The target is shikimate kinase from a Deltaproteobacteria bacterium.

Target sequence: MEHKKSIALIGFRATGKTLLGRLLSEKCRLRYADMDEILTTDFSMTIREWVEHFGWESFREAESRLLLELAESPPLVVATGGGVVLLESNRQILAERFHVVWLQASCETIHERIREDRRSHSQRPALSGLPLEEEIRELLGCRLPLYRQVAHLTLWTDKEPVSNLVDQIISFLDCKNLEDTHLLP

Starting minibinder sequence: MEDYSDEELIAILEQLAEHASEVEKFAVEYMIRALKRLRKNDPDKEEIRRLAVKFIERQLERIARRRRRR

Modelled complex:
């Protein structure tokens, strides 16, 4: 029998993956993992420092190795980095091995949250000289189709209280469990 | 740690990585490659040596914590 699938939260930075992931893990009594936190810890440096010394390609490889390791572990809630979907192999792992929840917020909300979140400003390297809002729009635009490809459930974190979002995820998971029961060989 | 040669750092890194996570092993691999490639006077070499020492110190603290929990 297959193991129950883990839950992966995907979406651009500042869409609420960490807060929602922690609340969801508490309510479901699952372990919680934040991929960017694990990478930073295991690198013994920030992601910005890693990329400065070893480049984005090596970071994406480490990210991919971590995602596969988590997919093979006992079920948990995973908050992913905003760029995890850039590699096709990661998209395949997400779609096949996880219940994927895509967390969205408007570009305006993301911009405001990033400006207010000191931790987010310090952990990632700046991309080129673009103004922050324009950078967000460009990166989000490139990534939206990729998030859509892998998402099983889509939620807007800037339109509803977080407790409602947790309930919607749990309701989705309960529905999948009923489907799995009916799809016995 | 400042007194360790590159070869000594590499040996310690390899020993500690034997029981490390896959991401930690990956990080060690990149640090070792850089230590072997970069010339002694390259300013990037000093940064890589600092990162290697930081990794080693973290692993030693993990070991010390396990011994204290017995």
């Amino acid at each position: 029998m297959e193991h129950k699938k883990s839950i992966a939260l995907i979406g651009f930075r500042a869409t609420g993956k960490t807060l929602l992931g922690r609340l969801l893990s508490e309510k479901c009594r699952l372990r919680y993992a934040d991929m960017d936190e694990i990478l930073t810890t295991d690198f013994s440096m920030t992601i910005r420092e890693w990329v400065e010394h070893f480049g984005w390609e090596s970071f994406r490889e480490a990210e991919s190795r971590l995602l596969l390791e988590l997919a093979e572990s006992p079920p948990l809630v995973v908050a992913t980095g905003g760029g995890v979907v850039l590699l096709e192999s990661n998209r395949q792992i997400l779609a096949e091995r996880f219940h994927v929840v895509w967390l969205q917020a408007s570009c305006e909300t993301i911009h405001e949250r990033i400006r207010e979140d000191r931790r987010s400003h310090s952990q990632r390297p700046a991309l080129s000289g673009l103004p922050l809002e324009e950078e967000i729009r460009e990166l989000l635009g490139c990534r939206l189709p990729l998030y859509r490809q892998v998402a099983h459930l889509t939620l807007w974190t800037d339109k509803e209280p977080v407790s409602n979002l947790v309930d919607q995820i749990i309701s989705f998971l309960d529905c999948k469990n009923l489907e799995d029961t009916h799809l016995l060989p | 740690m400042e007194d360790y040669s590159d070869e000594e750092l590499i040996a310690i890194l390899e020993q500690l990585a034997e029981h490390a996570s896959e991401v930690e092993k990956f990080a060690v691999e990149y640090m070792i490659r850089a230590l072997k490639r970069l010339r002694k006077n390259d300013p990037d070499k000093e940064e890589i040596r600092r990162l290697a020492v930081k990794f080693i110190e973290r692993q030693l603290e993990r070991i010390a914590r396990r011994r204290r929990r017995r």

All structures and binding outcomes described here are computed predictions, not measurements.

## Step 1: Ala27Phe and Tyr30Phe

Both substitutions fall in the binder's second helix. Ala27 sits against the target's Phe43 and Trp50, while Tyr30 lies on its Trp50, Phe54 and Ser58.

Together, they seem to hurt predicted binding badly, and the starting design remains the parent sequence. No reliable bound arrangement emerges. A ring may be too bulky for the space alanine occupies, but the pair's effects cannot be separated.

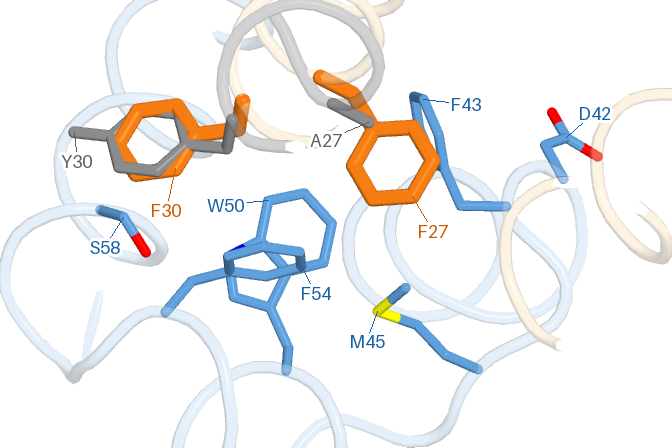
Ala27Phe and Tyr30Phe near the target's Phe43, Trp50 and Phe54, with old side chains gray, new ones orange and target residues blue. In every panel, a dashed line is a polar contact in that particular model; the text counts only contacts that most of the models share.

## Step 2: Glu24Gln

Glu24, in the same helix, rests against the target's Asp42, bringing negative charges close together.

Predicted affinity rises sharply, and this becomes the parent sequence. Gln24 still touches Asp42, and the binder's Lys54 gains a salt bridge to the target's Glu49. Glutamine keeps glutamate's shape without its charge, so the likely benefit is relief from repulsion.

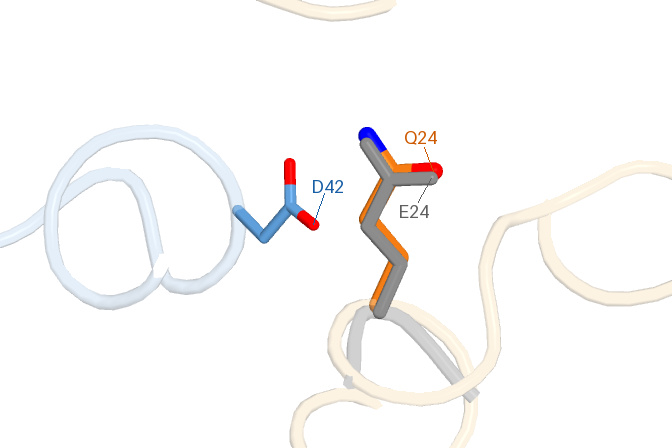
Glu24Gln beside the target's Asp42.

## Step 3: Glu22Ala

Glu22, near the start of the second helix, only grazes the target's Glu69.

Given alanine here, the binder is expected to bind about as well as before, so the parent sequence stands. Ala22 is just as peripheral, and the binder's Lys54 loses its salt bridge. Removing a like charge probably matters little when the contact is so faint.

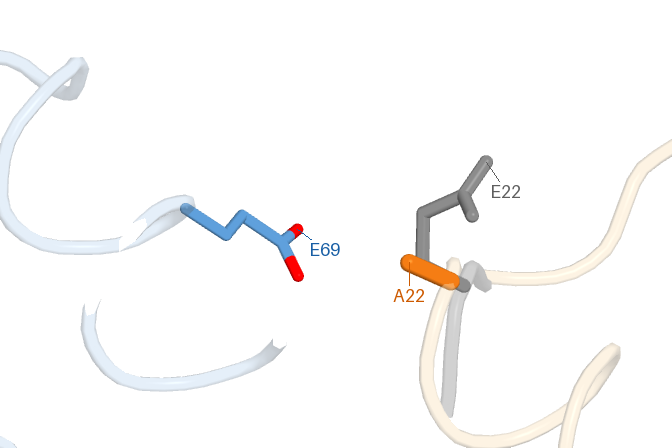
Glu22Ala near the target's Glu69.

## Step 4: Glu47Thr

Glu47, in the binder's third helix, leans on the target's His53.

This substitution appears to weaken modelled binding and is dropped. Thr47 still reaches His53. Elsewhere, the binder's Gln59 gains a hydrogen bond to the target's Ser44, while its Arg50 loses a salt bridge to the target's Glu49. That loss may contribute, as may threonine's poorer fit in helices.

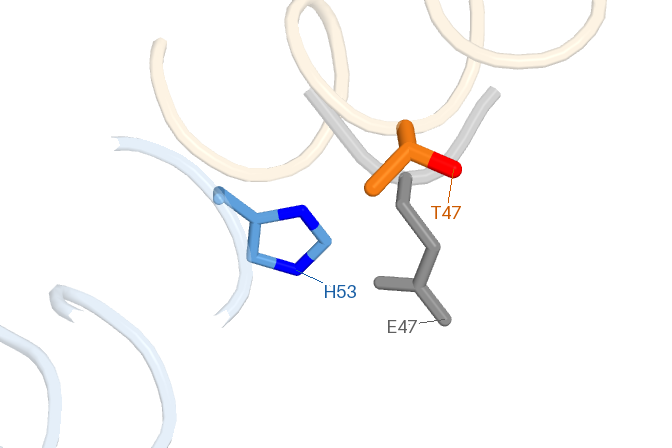
Glu47Thr beside the target's His53.

## Step 5: Ile48Leu

The binder's neighboring Ile48 nestles against the target's His53 and Phe54.

Computed affinity goes down, so isoleucine stays. Leu48 touches only Phe54, the binder's Ala27 slips off the target's Phe43, and the binder's Arg50 and Lys54 both lose salt bridges to the target's Glu49. Leucine is the same size but branches farther from the backbone, which may shift how both helices sit.

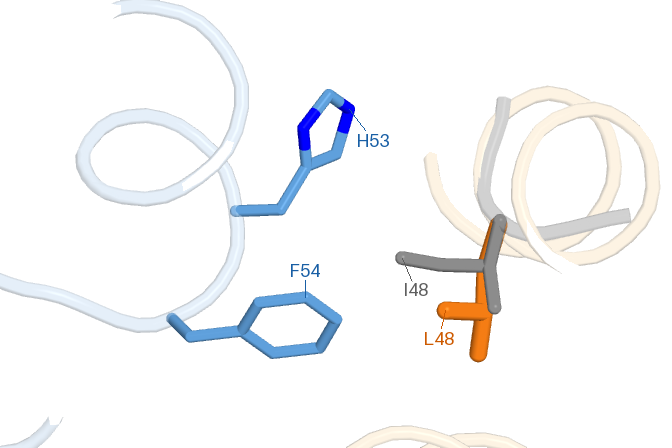
Ile48Leu with the target's His53 and Phe54.

## Step 6: Tyr30His

Back in the second helix, Tyr30 covers the target's Trp50, Phe54 and Ser58.

With histidine here, the binder is predicted to bind better, and this becomes the parent sequence. His30 has the same partners, so the contacts alone do not explain the gain. Its smaller ring may fit more comfortably against the aromatic patch, while remaining polar enough to suit the serine.

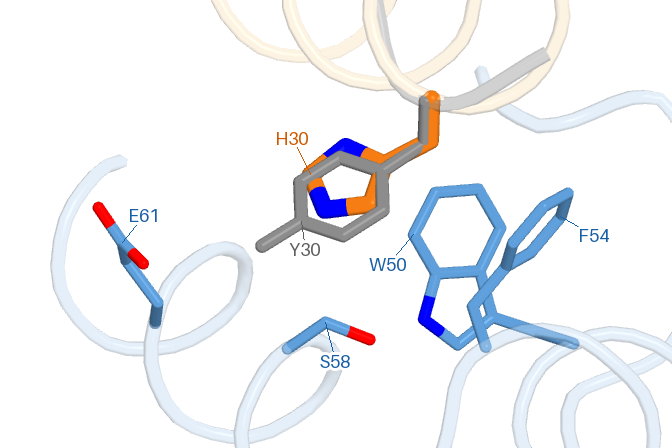
Tyr30His with the target's Trp50, Phe54, Ser58 and Glu61.

## Step 7: Leu51Arg

Leu51, in the third helix, fits against the target's Met45 and His53.

The substitution seems to harm predicted binding and is not kept. Arg51 holds on to Met45 and forms a salt bridge with the target's Glu49, but leaves His53. The binder's Gln24 also gains a hydrogen bond to the target's Asp42, and its Arg58 meets the target's Thr41. These additions apparently cannot replace leucine's compact nonpolar fit.

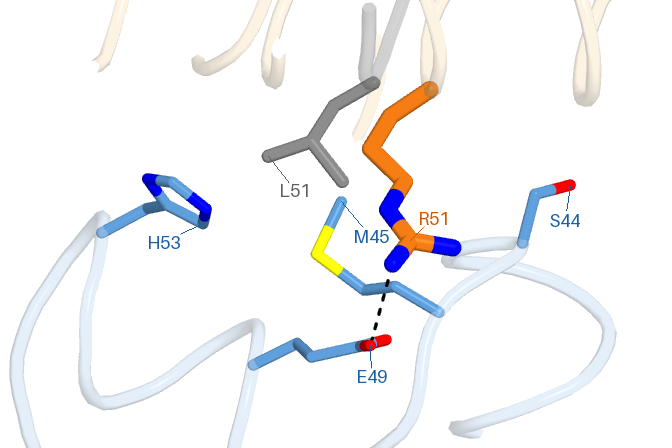
Leu51Arg among the target's Ser44, Met45, Glu49 and His53.

## Step 8: Gln24Glu and Glu47Met

The binder's Gln24 touches the target's Asp42, and its Glu47 touches the target's His53.

Predicted affinity falls steeply, and neither substitution is retained. Met47 keeps the His53 contact, and the binder's Arg58 gains a hydrogen bond to the backbone of the target's Thr41, but Glu24 again puts a negative charge beside Asp42. Step 2 makes that repulsion the likely cause, though methionine's own effect is unknown.

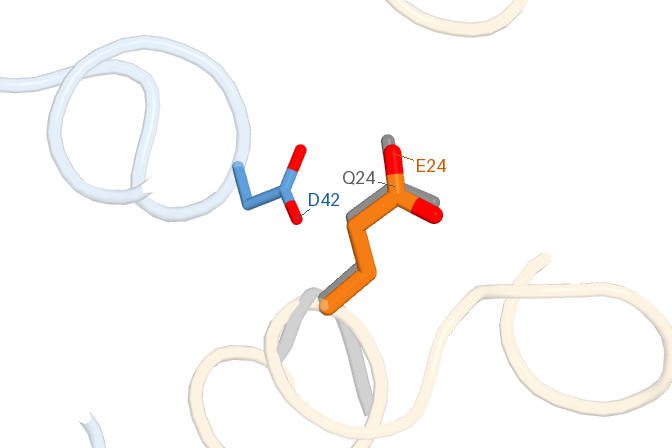
Gln24Glu next to the target's Asp42.

## Step 9: Arg62Gln

Arg62, late in the binder's third helix, forms a salt bridge with the target's Asp42.

Given glutamine instead, the binder is expected to bind much as before, and the parent sequence is unchanged. Gln62 gives up the bridge and merely brushes the target's Thr41. A salt bridge exposed to water often contributes little, which may be the case here.

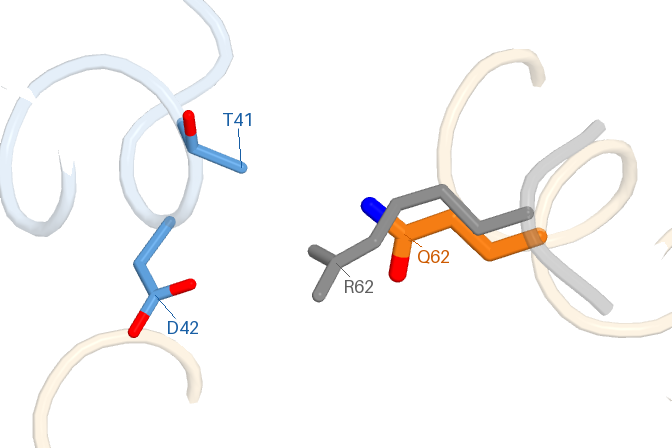
Arg62Gln near the target's Thr41 and Asp42.

## Step 10: Met31Lys and Phe55His

Met31, in the second helix, makes glancing contact with the target's Phe54. Phe55, in the third, rests on the target's Ser44.

The pair appears to impair modelled binding and is discarded. Lys31 lies against Phe54 and hydrogen-bonds to the backbone of the target's Phe43. His55 adds a hydrogen bond to Ser44, and the binder's Gln24 adds one to the target's Asp42. However, the binder's Val23 pulls away from the target's Leu39 and Phe43. Lost hydrophobic contact may outweigh the new bonds, though neither substitution can be singled out.

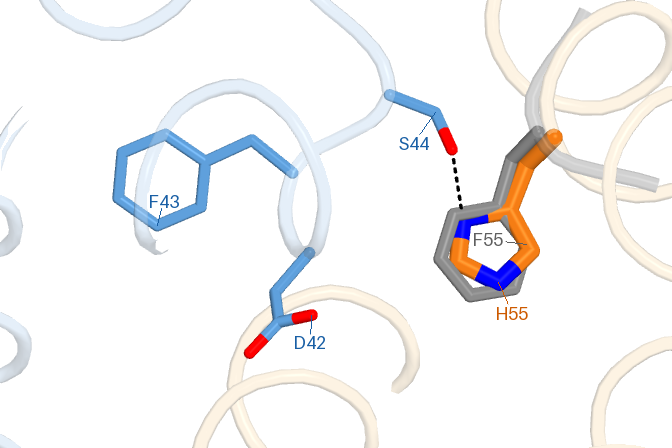
Phe55His with the target's Asp42, Phe43 and Ser44.

## Step 11: Val23His and Phe55His

Val23, in the second helix, tucks among the target's Leu39, Asp42, Phe43 and Leu66. The binder's Phe55 again starts out on the target's Ser44.

Computed affinity drops a long way, so the parent sequence stands. His23 leaves Leu39 and Phe43, hydrogen-bonding to Asp42 and the target's Glu69, while His55 bonds to Ser44 and the Asp42 backbone. The binder's Ser21 loses its hydrogen bond to Asp42, and its Phe26 comes off the target's Trp50. A polar ring probably suits valine's greasy pocket poorly, although His55 may share the blame.

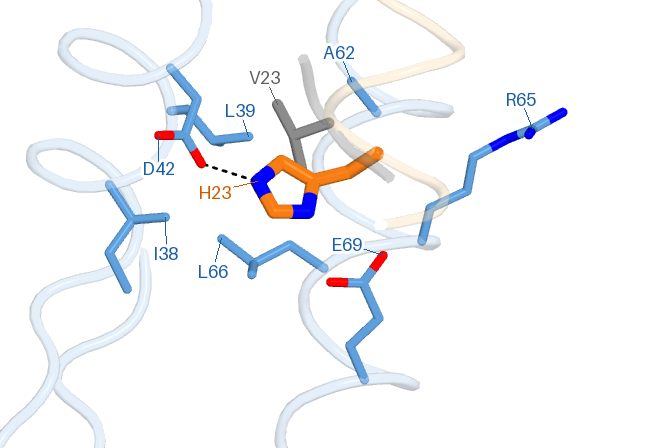
Val23His amid the target's Leu39, Asp42, Arg65, Leu66 and Glu69.

## Step 12: Gln24His

The binder's Gln24 lies against the target's Asp42.

With histidine in its place, the binder is predicted to bind far worse, so glutamine stays. His24 still touches Asp42, and the contacts offer no clear explanation. Avoiding negative charge is apparently not enough: this spot may also need a slender, flexible side chain.

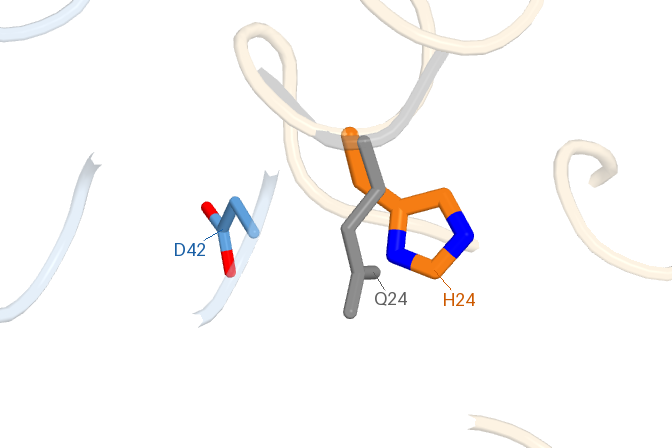
Gln24His against the target's Asp42.

## Step 13: Arg58Gln

Arg58, in the third helix, lies along the target's loop residue Ser44.

The substitution seems not to matter for predicted binding and is not carried forward. Gln58 hydrogen-bonds to Ser44, and the binder's Arg62 settles against the target's Thr41. Either long polar side chain can apparently serve here.

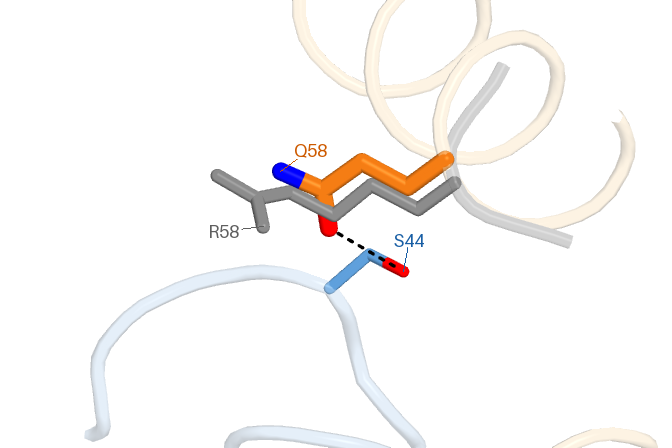
Arg58Gln beside the target's Ser44.

## Step 14: Glu22Leu and Lys54Arg

The binder's Glu22 skims the target's Glu69, and its Lys54 now only just reaches the target's Ser44 and Glu49.

Predicted affinity goes up, and both substitutions enter the parent sequence. Leu22 lies against the target's Arg65 and Glu69. Arg54 forms a salt bridge with Glu49 and a hydrogen bond to the Ser44 backbone, which the binder's Arg58 now also bonds to. Leucine may cover the nonpolar stems of its charged partners, while arginine's broad tip can engage neighboring groups at once. Either substitution, or both, could account for the gain.

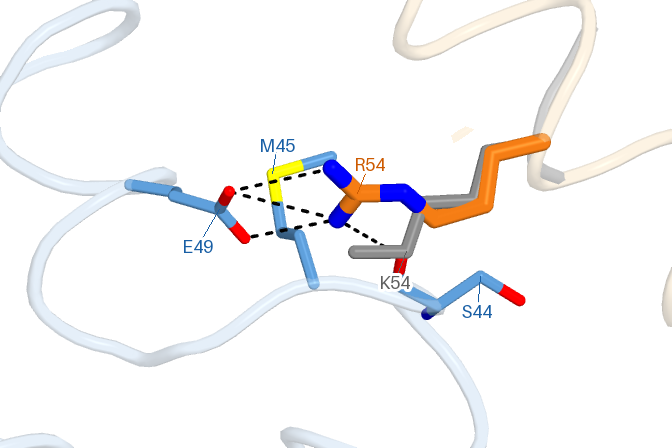
Lys54Arg with the target's Ser44, Met45 and Glu49.

## Step 15: Ala27Gln

The binder's Ala27 sits close against the target's Phe43 and Trp50.

Given glutamine here, the binder is expected to bind much worse, and alanine stays. As in step 1, no dependable complex is predicted. Both replacements are larger than alanine, which suggests there is little spare room.

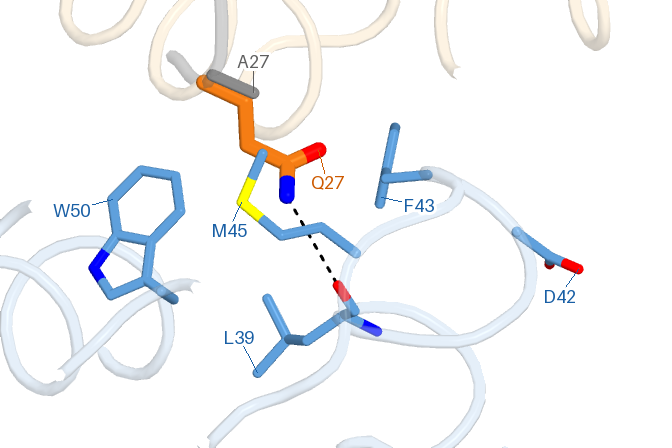
Ala27Gln among the target's Leu39, Asp42, Phe43, Met45 and Trp50.

## What this target wants

The best design comes from step 14 and carries Glu22Leu, Glu24Gln, Tyr30His and Lys54Arg. It is predicted to bind far better than the starting design, with a confidently modelled interface.

Final sequence: MEDYSDEELIAILEQLAEHASLVQKFAVEHMIRALKRLRKNDPDKEEIRRLAVRFIERQLERIARRRRRR

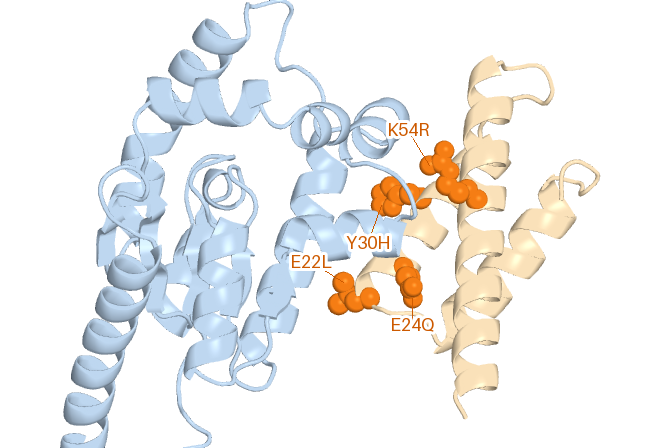
The final complex, with the target pale blue, the binder pale orange and side chains that differ from the start shown as orange spheres.

The predictions favor a close fit between the binder's second helix and the target's hydrophobic surface. That means a compact nonpolar Val23 against the target's Leu39, Phe43 and Leu66, a tiny Ala27 against its Phe43 and Trp50, and the rings of Phe26 and His30 around its Trp50. Beside the target's Asp42, they favor neutral, flexible glutamine at binder position 24.

In the third helix, they favor keeping Glu47, Ile48 and Leu51 around the target's His53, Phe54 and Met45. The binder's Arg54, facing the target's Ser44 and Glu49, is favored in combination with Leu22, while binder positions 58 and 62 accept either arginine or glutamine.

The predictions argue against bulk at binder position 27, glutamate or histidine at 24, and giving up snug nonpolar contacts for extra hydrogen bonds or salt bridges.